# A minibinder against carotenoid oxygenase

The target is carotenoid oxygenase from Candidatus Moranbacteria, possibly a single domain of it.

Target sequence: MDTQKKTIIFDLDGTLVNIEPIFFTIVNVLAEEFHFSPIRSEEIPAIKKLHLKNLIWKRLGWRIFFLPQILKRGREEYTKVAPIVPLFTGMKDILIKLHTQNCRIGIVSSSKEETIKIIIDKNNLPIDFFYHGKLFNKAQSLKEALKKEKLLLSETIYIGDEVRDIEACRKIGLDIISVSWGLNSKEALISTGQENIMDTPAELLTKLRID

Starting binder sequence: MDDDETEEIIIDLIIELLELAEDRDDDDGPESEETNRRIDYLLPKLARLLSRRGEGMKKFFRRFIRDLLEMRRRQ

A model of the two together, with the target as the first chain:
């Protein structure tokens, strides 16, 4: 039987927050502003199979040199809509149940701390700590969060929706559960050899051994 | 080395440089110095690879360096 974890760290976008329609809307605003090809809905299944690096290169090509400006603008646009971004159904209930069982709950997200705080406050989420993490080096961000919060790897688990989450956790020896309802497809998650993939919040509750 | 392998190396260098710029070590300690040494090591490599792609790439590279340094200063 698995030992119940004392701390659960969540990714925000694509794990707690149903970001996908807003993500593509923002990308398409940026596509017009920076003159790269907009994403069409028929492309989305293929895009969800890609590692973030490959998506960026495929979309931007030589415009990758504008990526710092594109990211800044994307974060500004997300902050504007953060008050209305929906959670995935069932995820607030999971957080409440973890809280009532005295689990510590954290968020590590590439979104700005301002954006994370807006989402926490708007939804009255029982979050004990949150950090802005590095977009391209999530392993370092998770290491820093573990150090700052004095967390033991054996007592901590990460919940994320992308291939890069799996890679980051493997680098630092942190347990991870992957969710298939986020930005990367289940097929992409399986291709990493990941076995702990949950298809629904109900499955996640069972896996975390909470009722 | 063929063009596909060169492009993959370019992508990896750009992403690593962005990763290093996101690493906001504001104190002047050893970690900040190590990050700056890594950036100084990688930029000439990227410049050399881009020199094969024409004069337009030099303009974009200079802008990228400026934005990279701006990212590192923000905190």
């Amino acid at each position: 039987m698995d030992t119940q974890k004392k701390t659960i760290i969540f990714d925000l976008d694509g794990t707690l927050v149903n970001i996908e329609p807003i993500f593509f809307t923002i990308v398409n605003v940026l596509a017009e502003e920076f003159h790269f090809s907009p994403i069409r809905s028929e492309e989305i299944p293929a895009i969800k199979k890609l590692h973030l690096k490959n998506l960026i290169w495929k979309r931007l090509g030589w415009r990758i040199f504008f990526l710092p400006q594109i990211l800044k603008r994307g974060r500004e646009e997300y902050t504007k809509v953060a008050p209305i971004v929906p959670l995935f159904t069932g995820m607030k209930d999971i957080l409440i149940k973890l809280h009532t069982q005295n689990c510590r709950i954290g968020i590590v997200s590439s979104s700005k701390e301002e954006t994370i705080k807006i989402i926490i406050d708007k939804n009255n989420l029982p979050i004990d700590f949150f950090y802005h993490g590095k977009l391209f080096n999530k392993a370092q961000s998770l290491k820093e969060a573990l150090k700052k919060e004095k967390l033991l790897l054996s007592e901590t688990i990460y919940i994320g929706d992308e291939v890069r989450d799996i890679e980051a956790c493997r680098k630092i020896g942190l347990d991870i559960i992957s969710v298939s309802w986020g930005l990367n497809s289940k097929e992409a998650l399986i291709s990493t050899g990941q076995e702990n993939i949950m298809d629904t919040p109900a499955e996640l509750l069972t896996k975390l051994r909470i009722d | 080395m063929d063009d596909d392998e060169t492009e993959e190396i370019i992508i990896d260098l750009i992403i690593e440089l962005l990763e290093l710029a996101e690493d906001r070590d504001d104190d002047d300690g050893p970690e900040s110095e190590e990050t700056n040494r890594r950036i100084d090591y990688l930029l000439p490599k990227l410049a050399r690879l881009l020199s094969r792609r024409g004069e337009g790439m030099k303009k974009f590279f200079r802008r990228f360096i400026r934005d990279l340094l701006e990212m590192r200063r923000r905190q």

All structures and binding effects described here were computed, and only experiments could confirm them.

## Helix 1 and its target contacts

The first candidate carried the binder mutations I11->P/E19->D/D67->T. On helix 1, I11 had rested on the target's W57, and E19 on its F136 and N137. On helix 3, D67 had touched target P68 and hydrogen-bonded to Q69. The candidate ranked about level with the starting design, which remained the running best.

P11 and T67 kept the old contacts. D19 left F136 but formed a salt bridge with target K134 and a hydrogen bond to N137, while binder L18 and E22 lost some of their hold on the same loop. Gains and losses may have cancelled.

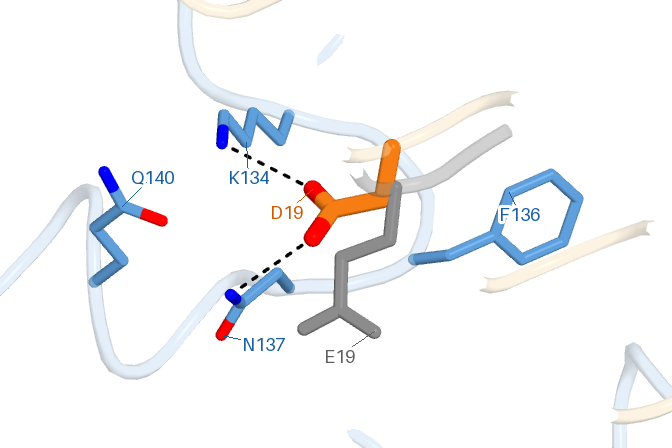
E19->D beside target K134, F136, N137 and Q140, with the old side chain in gray, the new one in orange and target residues in blue. Dashes in these pictures mark polar contacts in a single prediction; the discussion ignores those that don't recur across predictions.

Next came E7->F/E22->K/D67->V. Binder E7 had lain against target W57, E22 had hydrogen-bonded to the backbone of target L135 and F136, and D67 to Q69. Predicted affinity decreased, and the binder could not be placed reliably. Lysine cannot accept hydrogen bonds as glutamate does and might be repelled by target K134, but any of the three mutations could have been responsible.

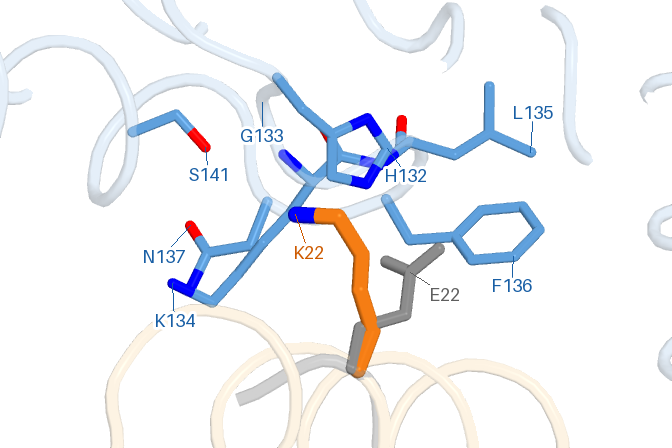
E22->K, overlaid on the earlier pose, near target K134, L135, F136 and N137.

E22->G then changed that glutamate alone, removing a side chain that had lain along target K134 and L135 and bonded to the loop's backbone. This candidate ranked worse, and its position on the target was uncertain. The glutamate probably helped anchor the end of helix 1, although glycine's flexibility could also have loosened the helix itself.

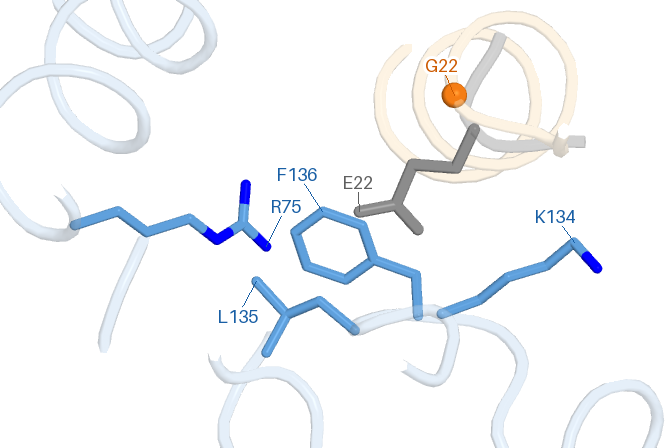
E22->G, overlaid on the earlier pose, with target R75, K134, L135 and F136.

In I11->V/I14->L/F61->L, all three positions stayed hydrophobic. Binder I11 had touched target W57 and I14 had sat against target I64 and F65, while F61 had no lasting contact. The modelled interface deteriorated, leaving no dependable arrangement to inspect. Even conservative substitutions alter shape, so the fit to the target or the binder's own core may have suffered.

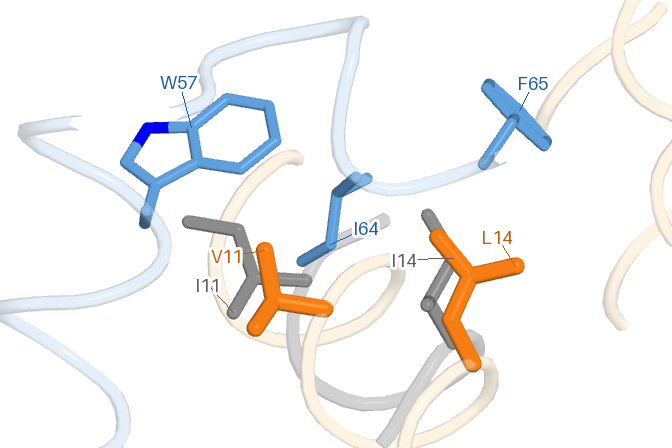
I11->V and I14->L beside target W57, I64 and F65.

The single mutation I15->F enlarged a helix 1 residue that had contacted target K53 and F136. Predicted affinity increased, and this candidate became the running best. F15 kept both partners and also reached target I56 and I64. The larger ring probably filled hydrophobic space that isoleucine had left open, bridging the target's helical surface and the loop bearing F136.

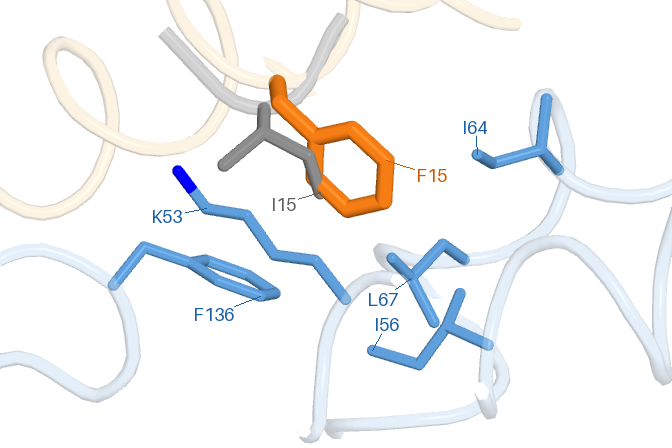
I15->F among target K53, I56, I64, L67 and F136.

## The surface around target F65 and P68

With F15 in place, F64->L replaced a ring on binder helix 3 that had pressed against target F65 and P68. The candidate ranked far worse, and no trustworthy model of the complex emerged. Aromatic rings stack well against both phenylalanine and proline, and the smaller, branched leucine likely could not supply the same flat face.

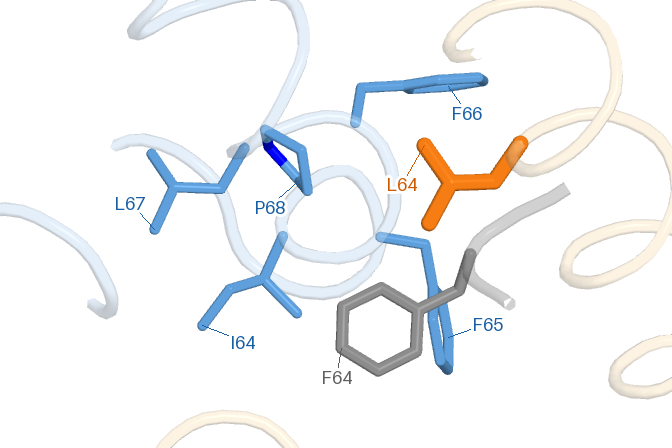
F64->L, overlaid on the earlier pose, with target I64, F65, F66, L67 and P68.

The same mutation appeared in I11->Y/E22->F/F64->L. Binder I11 had met target W57, E22 had bonded to the backbone of target L135 and F136, and F64 had covered F65 and P68. Predicted affinity fell steeply, again without a credible binding position. Since F64->L alone had been enough for a large loss, this said little about the two new rings, except that they did not compensate.

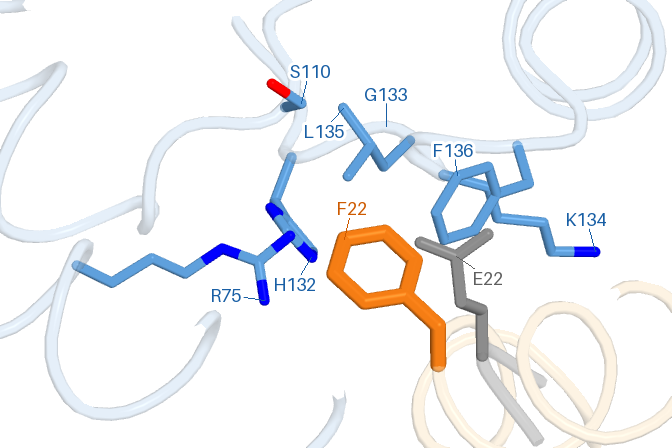
E22->F, overlaid on the earlier pose, near target R75, K134, L135 and F136.

L18->T/F60->L/R63->H involved both contacting helices. Binder L18 had touched target L67, P68 and F136, F60 had lain on F65 and F66, and R63 on F66. The modelled interface improved, and all three mutations were carried into the running best.

T18 stayed on L67 and P68 but let go of F136, while L60 and H63 kept their predecessors' partners. Binder F15 now reached target L67. Along the target's loop, binder E19 gave up N137 but gained contact with K134 and a hydrogen bond to the L135 backbone, both of which E22 lost. Smaller side chains may have let the binder settle differently, though no single mutation could be credited.

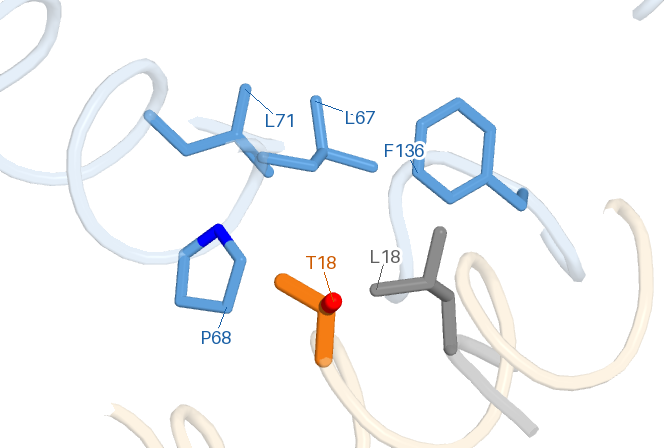
L18->T beside target L67, P68, L71 and F136.

## The K134–N137 loop and the far side of the interface

E19->D was now tried alone. In the running best, the binder's glutamate had lain along target K134, L135 and F136, hydrogen-bonding to the backbone of the last two. The candidate ranked better and took over as the running best.

D19 preserved those interactions and added a hydrogen bond to the backbone of N137, while binder D67 slipped off target P68. A loop can expose backbone NH groups to a carboxylate, and the shorter aspartate seemed to sit at a better distance from them. The first candidate had included this mutation with no net benefit, so its value apparently depended on the accompanying residues.

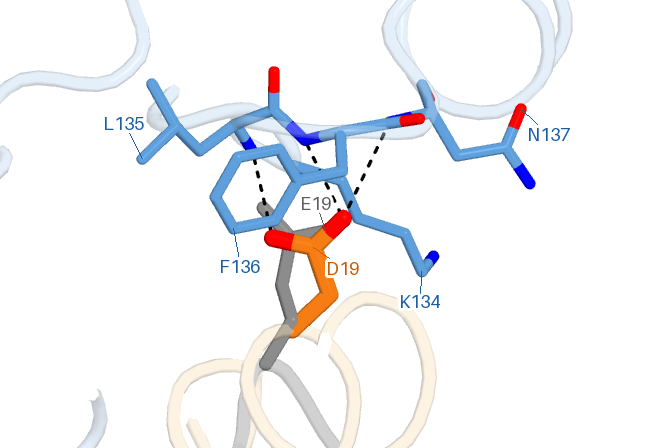
E19->D against target K134, L135, F136 and N137.

Another candidate combined E8->Q/R53->V/M57->V. Binder E8 had made no stable target contact, R53 in a binder loop had only grazed target W62, and M57 on helix 3 had rested on W62 and F65. Predicted affinity decreased. V57 kept both partners and binder L60 gained W62, while Q8 and V53 stayed clear of the target. Such small contact changes did not explain the loss.

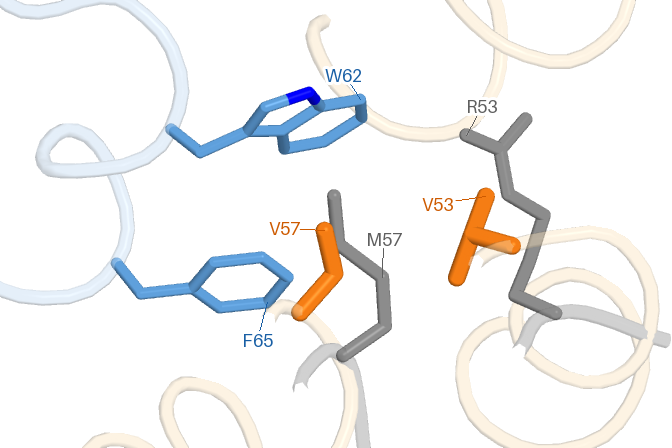
M57->V and R53->V near target W62 and F65.

D19->F put a ring in place of the binder aspartate that had bonded to the target backbone from L135 to N137. The modelled interface deteriorated. F19 touched only F136, and binder D23 lost its salt bridge with target K134, although D67 regained P68. Hydrophobic contact was apparently a poor exchange for the carboxylate's hydrogen bonds.

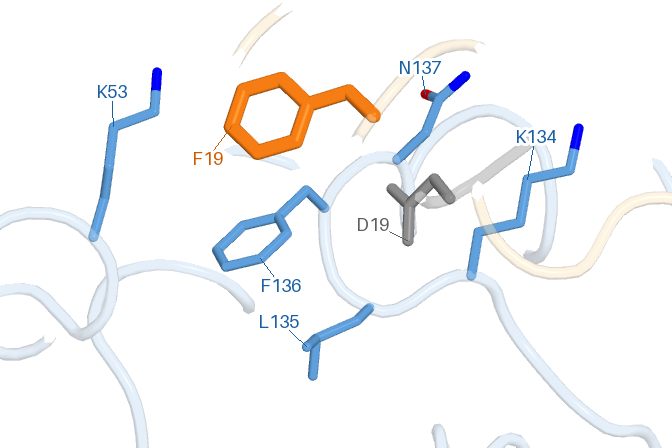
D19->F with target K53, K134, L135, F136 and N137.

I65->A trimmed a residue on binder helix 3 that had no persistent contact with the target. The ranking was essentially unchanged, so the running best kept I65. Alanine also stayed off the target, and binder F61 lost its contact with target F65. Neither that contact nor the bulk at position 65 seemed critical.

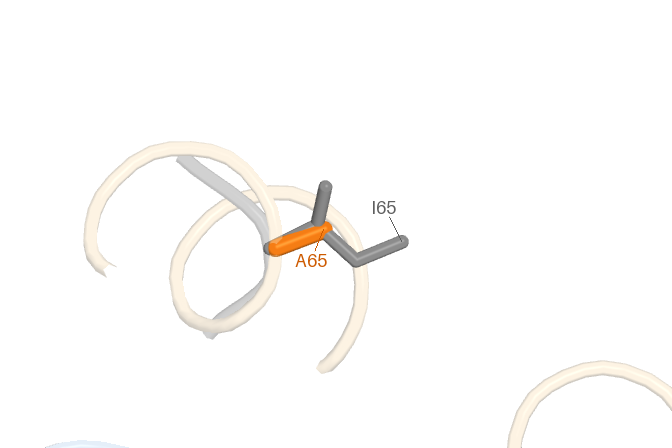
I65->A, with no target residue close enough to be drawn.

D19->Y offered a ring with a hydroxyl group where the aspartate had gripped the backbone of the target's loop. Predicted affinity dropped sharply. Y19 touched target K134, F136 and N137 and hydrogen-bonded to K134, but the bonds to the L135–N137 backbone were gone. Binder D67 regained target P68, and binder E31 came near the like-charged target E144. As with phenylalanine, a bulky ring seemed unable to replace a compact carboxylate, and charge repulsion may have added to the cost.

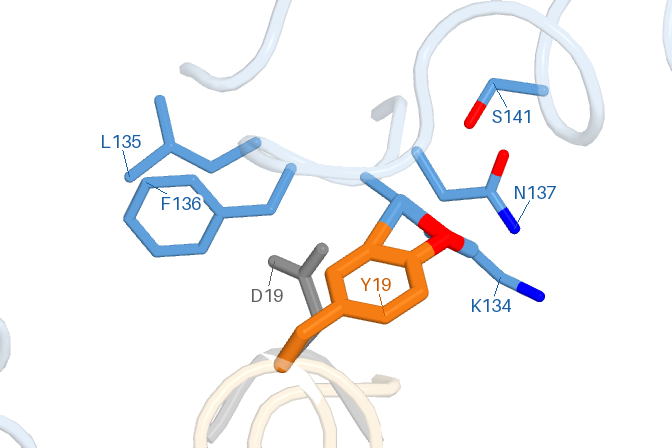
D19->Y with target K134, L135, F136, N137 and S141.

## Helix 3 along target W62 to Q69

R53->V/M57->V/F64->Y changed the binder arginine that had brushed target W62, the methionine on W62 and F65, and the ring on F65 and P68. This candidate ranked far worse. V57 and Y64 retained their partners, and V53 stayed away from the target. Binder T18 and L60 picked up target F136 and W62 respectively, while D23 lost its packing against K134 and H63 left F66. These shifts did not clearly account for so large a decline.

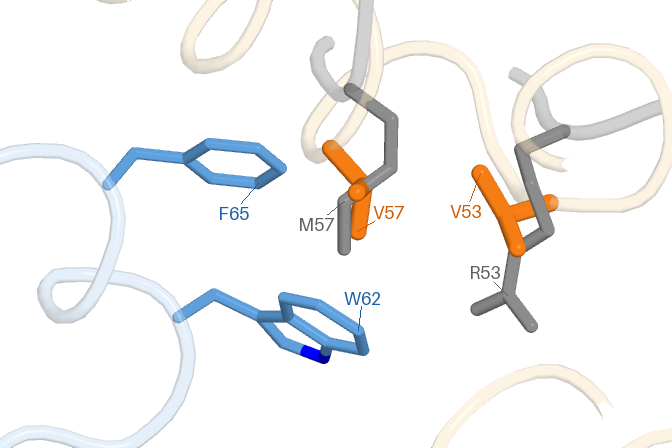
M57->V and R53->V beside target W62 and F65.

On its own, F64->Y added a hydroxyl to the binder ring lying on target F65 and P68. Predicted affinity barely moved, and the mutation was not kept. Y64 held both contacts, while binder D67 regained target P68 and D23 stopped packing against K134. Tolerance of tyrosine, set against the large loss with leucine, suggested that the aromatic ring was what mattered here.

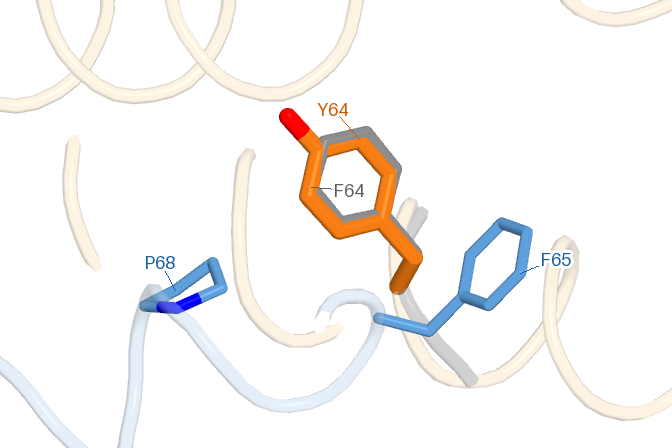
F64->Y against target F65 and P68.

M57->V was also tested alone, shortening the binder side chain that had touched target W62 and F65. It ranked about the same as the running best, which kept methionine. V57 reached both residues, and binder R53 and L60 now packed against W62, perhaps making up for the lost bulk.

With M57->V and F64->Y each neutral, suspicion fell on R53->V, present in both losing combinations that contained V57. Valine might have suited the binder's loop poorly, but it was never tested alone, and the mutations could have been harmful only together.

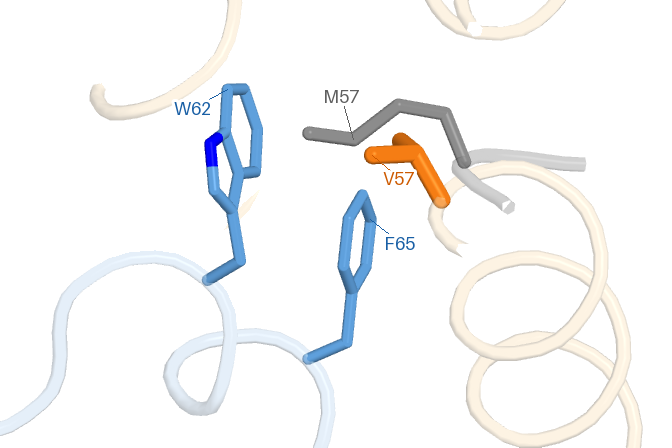
M57->V against target W62 and F65.

D67->T removed the charge from a binder residue that by now touched only target Q69. The modelled interface neither improved nor deteriorated appreciably, and the running best stood. T67 and binder H63 both hydrogen-bonded to Q69. Such bonds may have added little because water can satisfy the same groups.

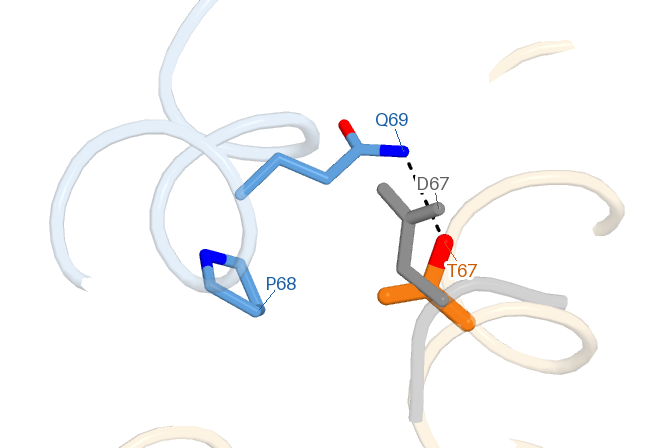
D67->T beside target P68 and Q69.

## The complete interface

The best design overall carried I15->F/L18->T/E19->D/F60->L/R63->H. It ranked far better than the starting design, and its interface was predicted with confidence.

Final binder sequence: MDDDETEEIIIDLIFELTDLAEDRDDDDGPESEETNRRIDYLLPKLARLLSRRGEGMKKLFRHFIRDLLEMRRRQ

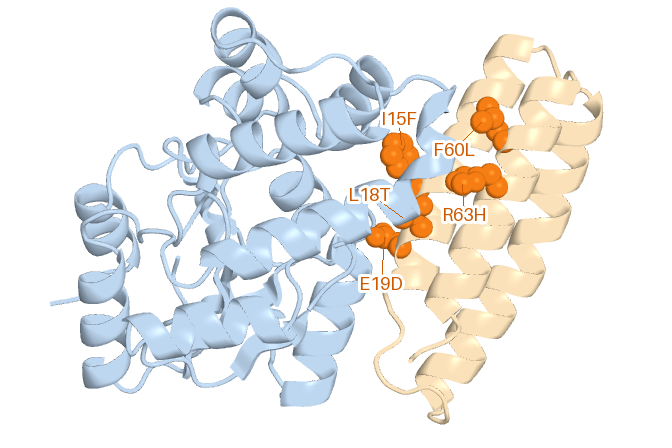
The whole final complex, with the target in pale blue, the binder in pale orange and side chains that differ from the start as orange spheres.

The predictions favored a binder with aromatic anchors on both contacting helices. At position 15, phenylalanine reached target K53, I56, I64, L67 and F136. At position 64, phenylalanine or tyrosine covered target F65 and P68, whereas leucine was strongly disfavored. Binder I11, I14, T18, M57, L60 and H63 supplied the surrounding packing, and smaller side chains were accepted at 18, 57, 60 and 63, though mostly tested in combination.

At the target's K134–N137 loop, the models preferred acidic residues. Aspartate at 19 bonded to the backbone, and D23 paired with target K134. Binder E22, which had started on this loop, ended up against target L71 and in a salt bridge with R75.

Positions 65 and 67 tolerated alanine and threonine respectively. The predictions argued against aromatic rings at 19, glycine at 22 and loss of the ring at 64. Less firmly, they also counselled against valine at 53 and against changing I11, I14 and F61 together.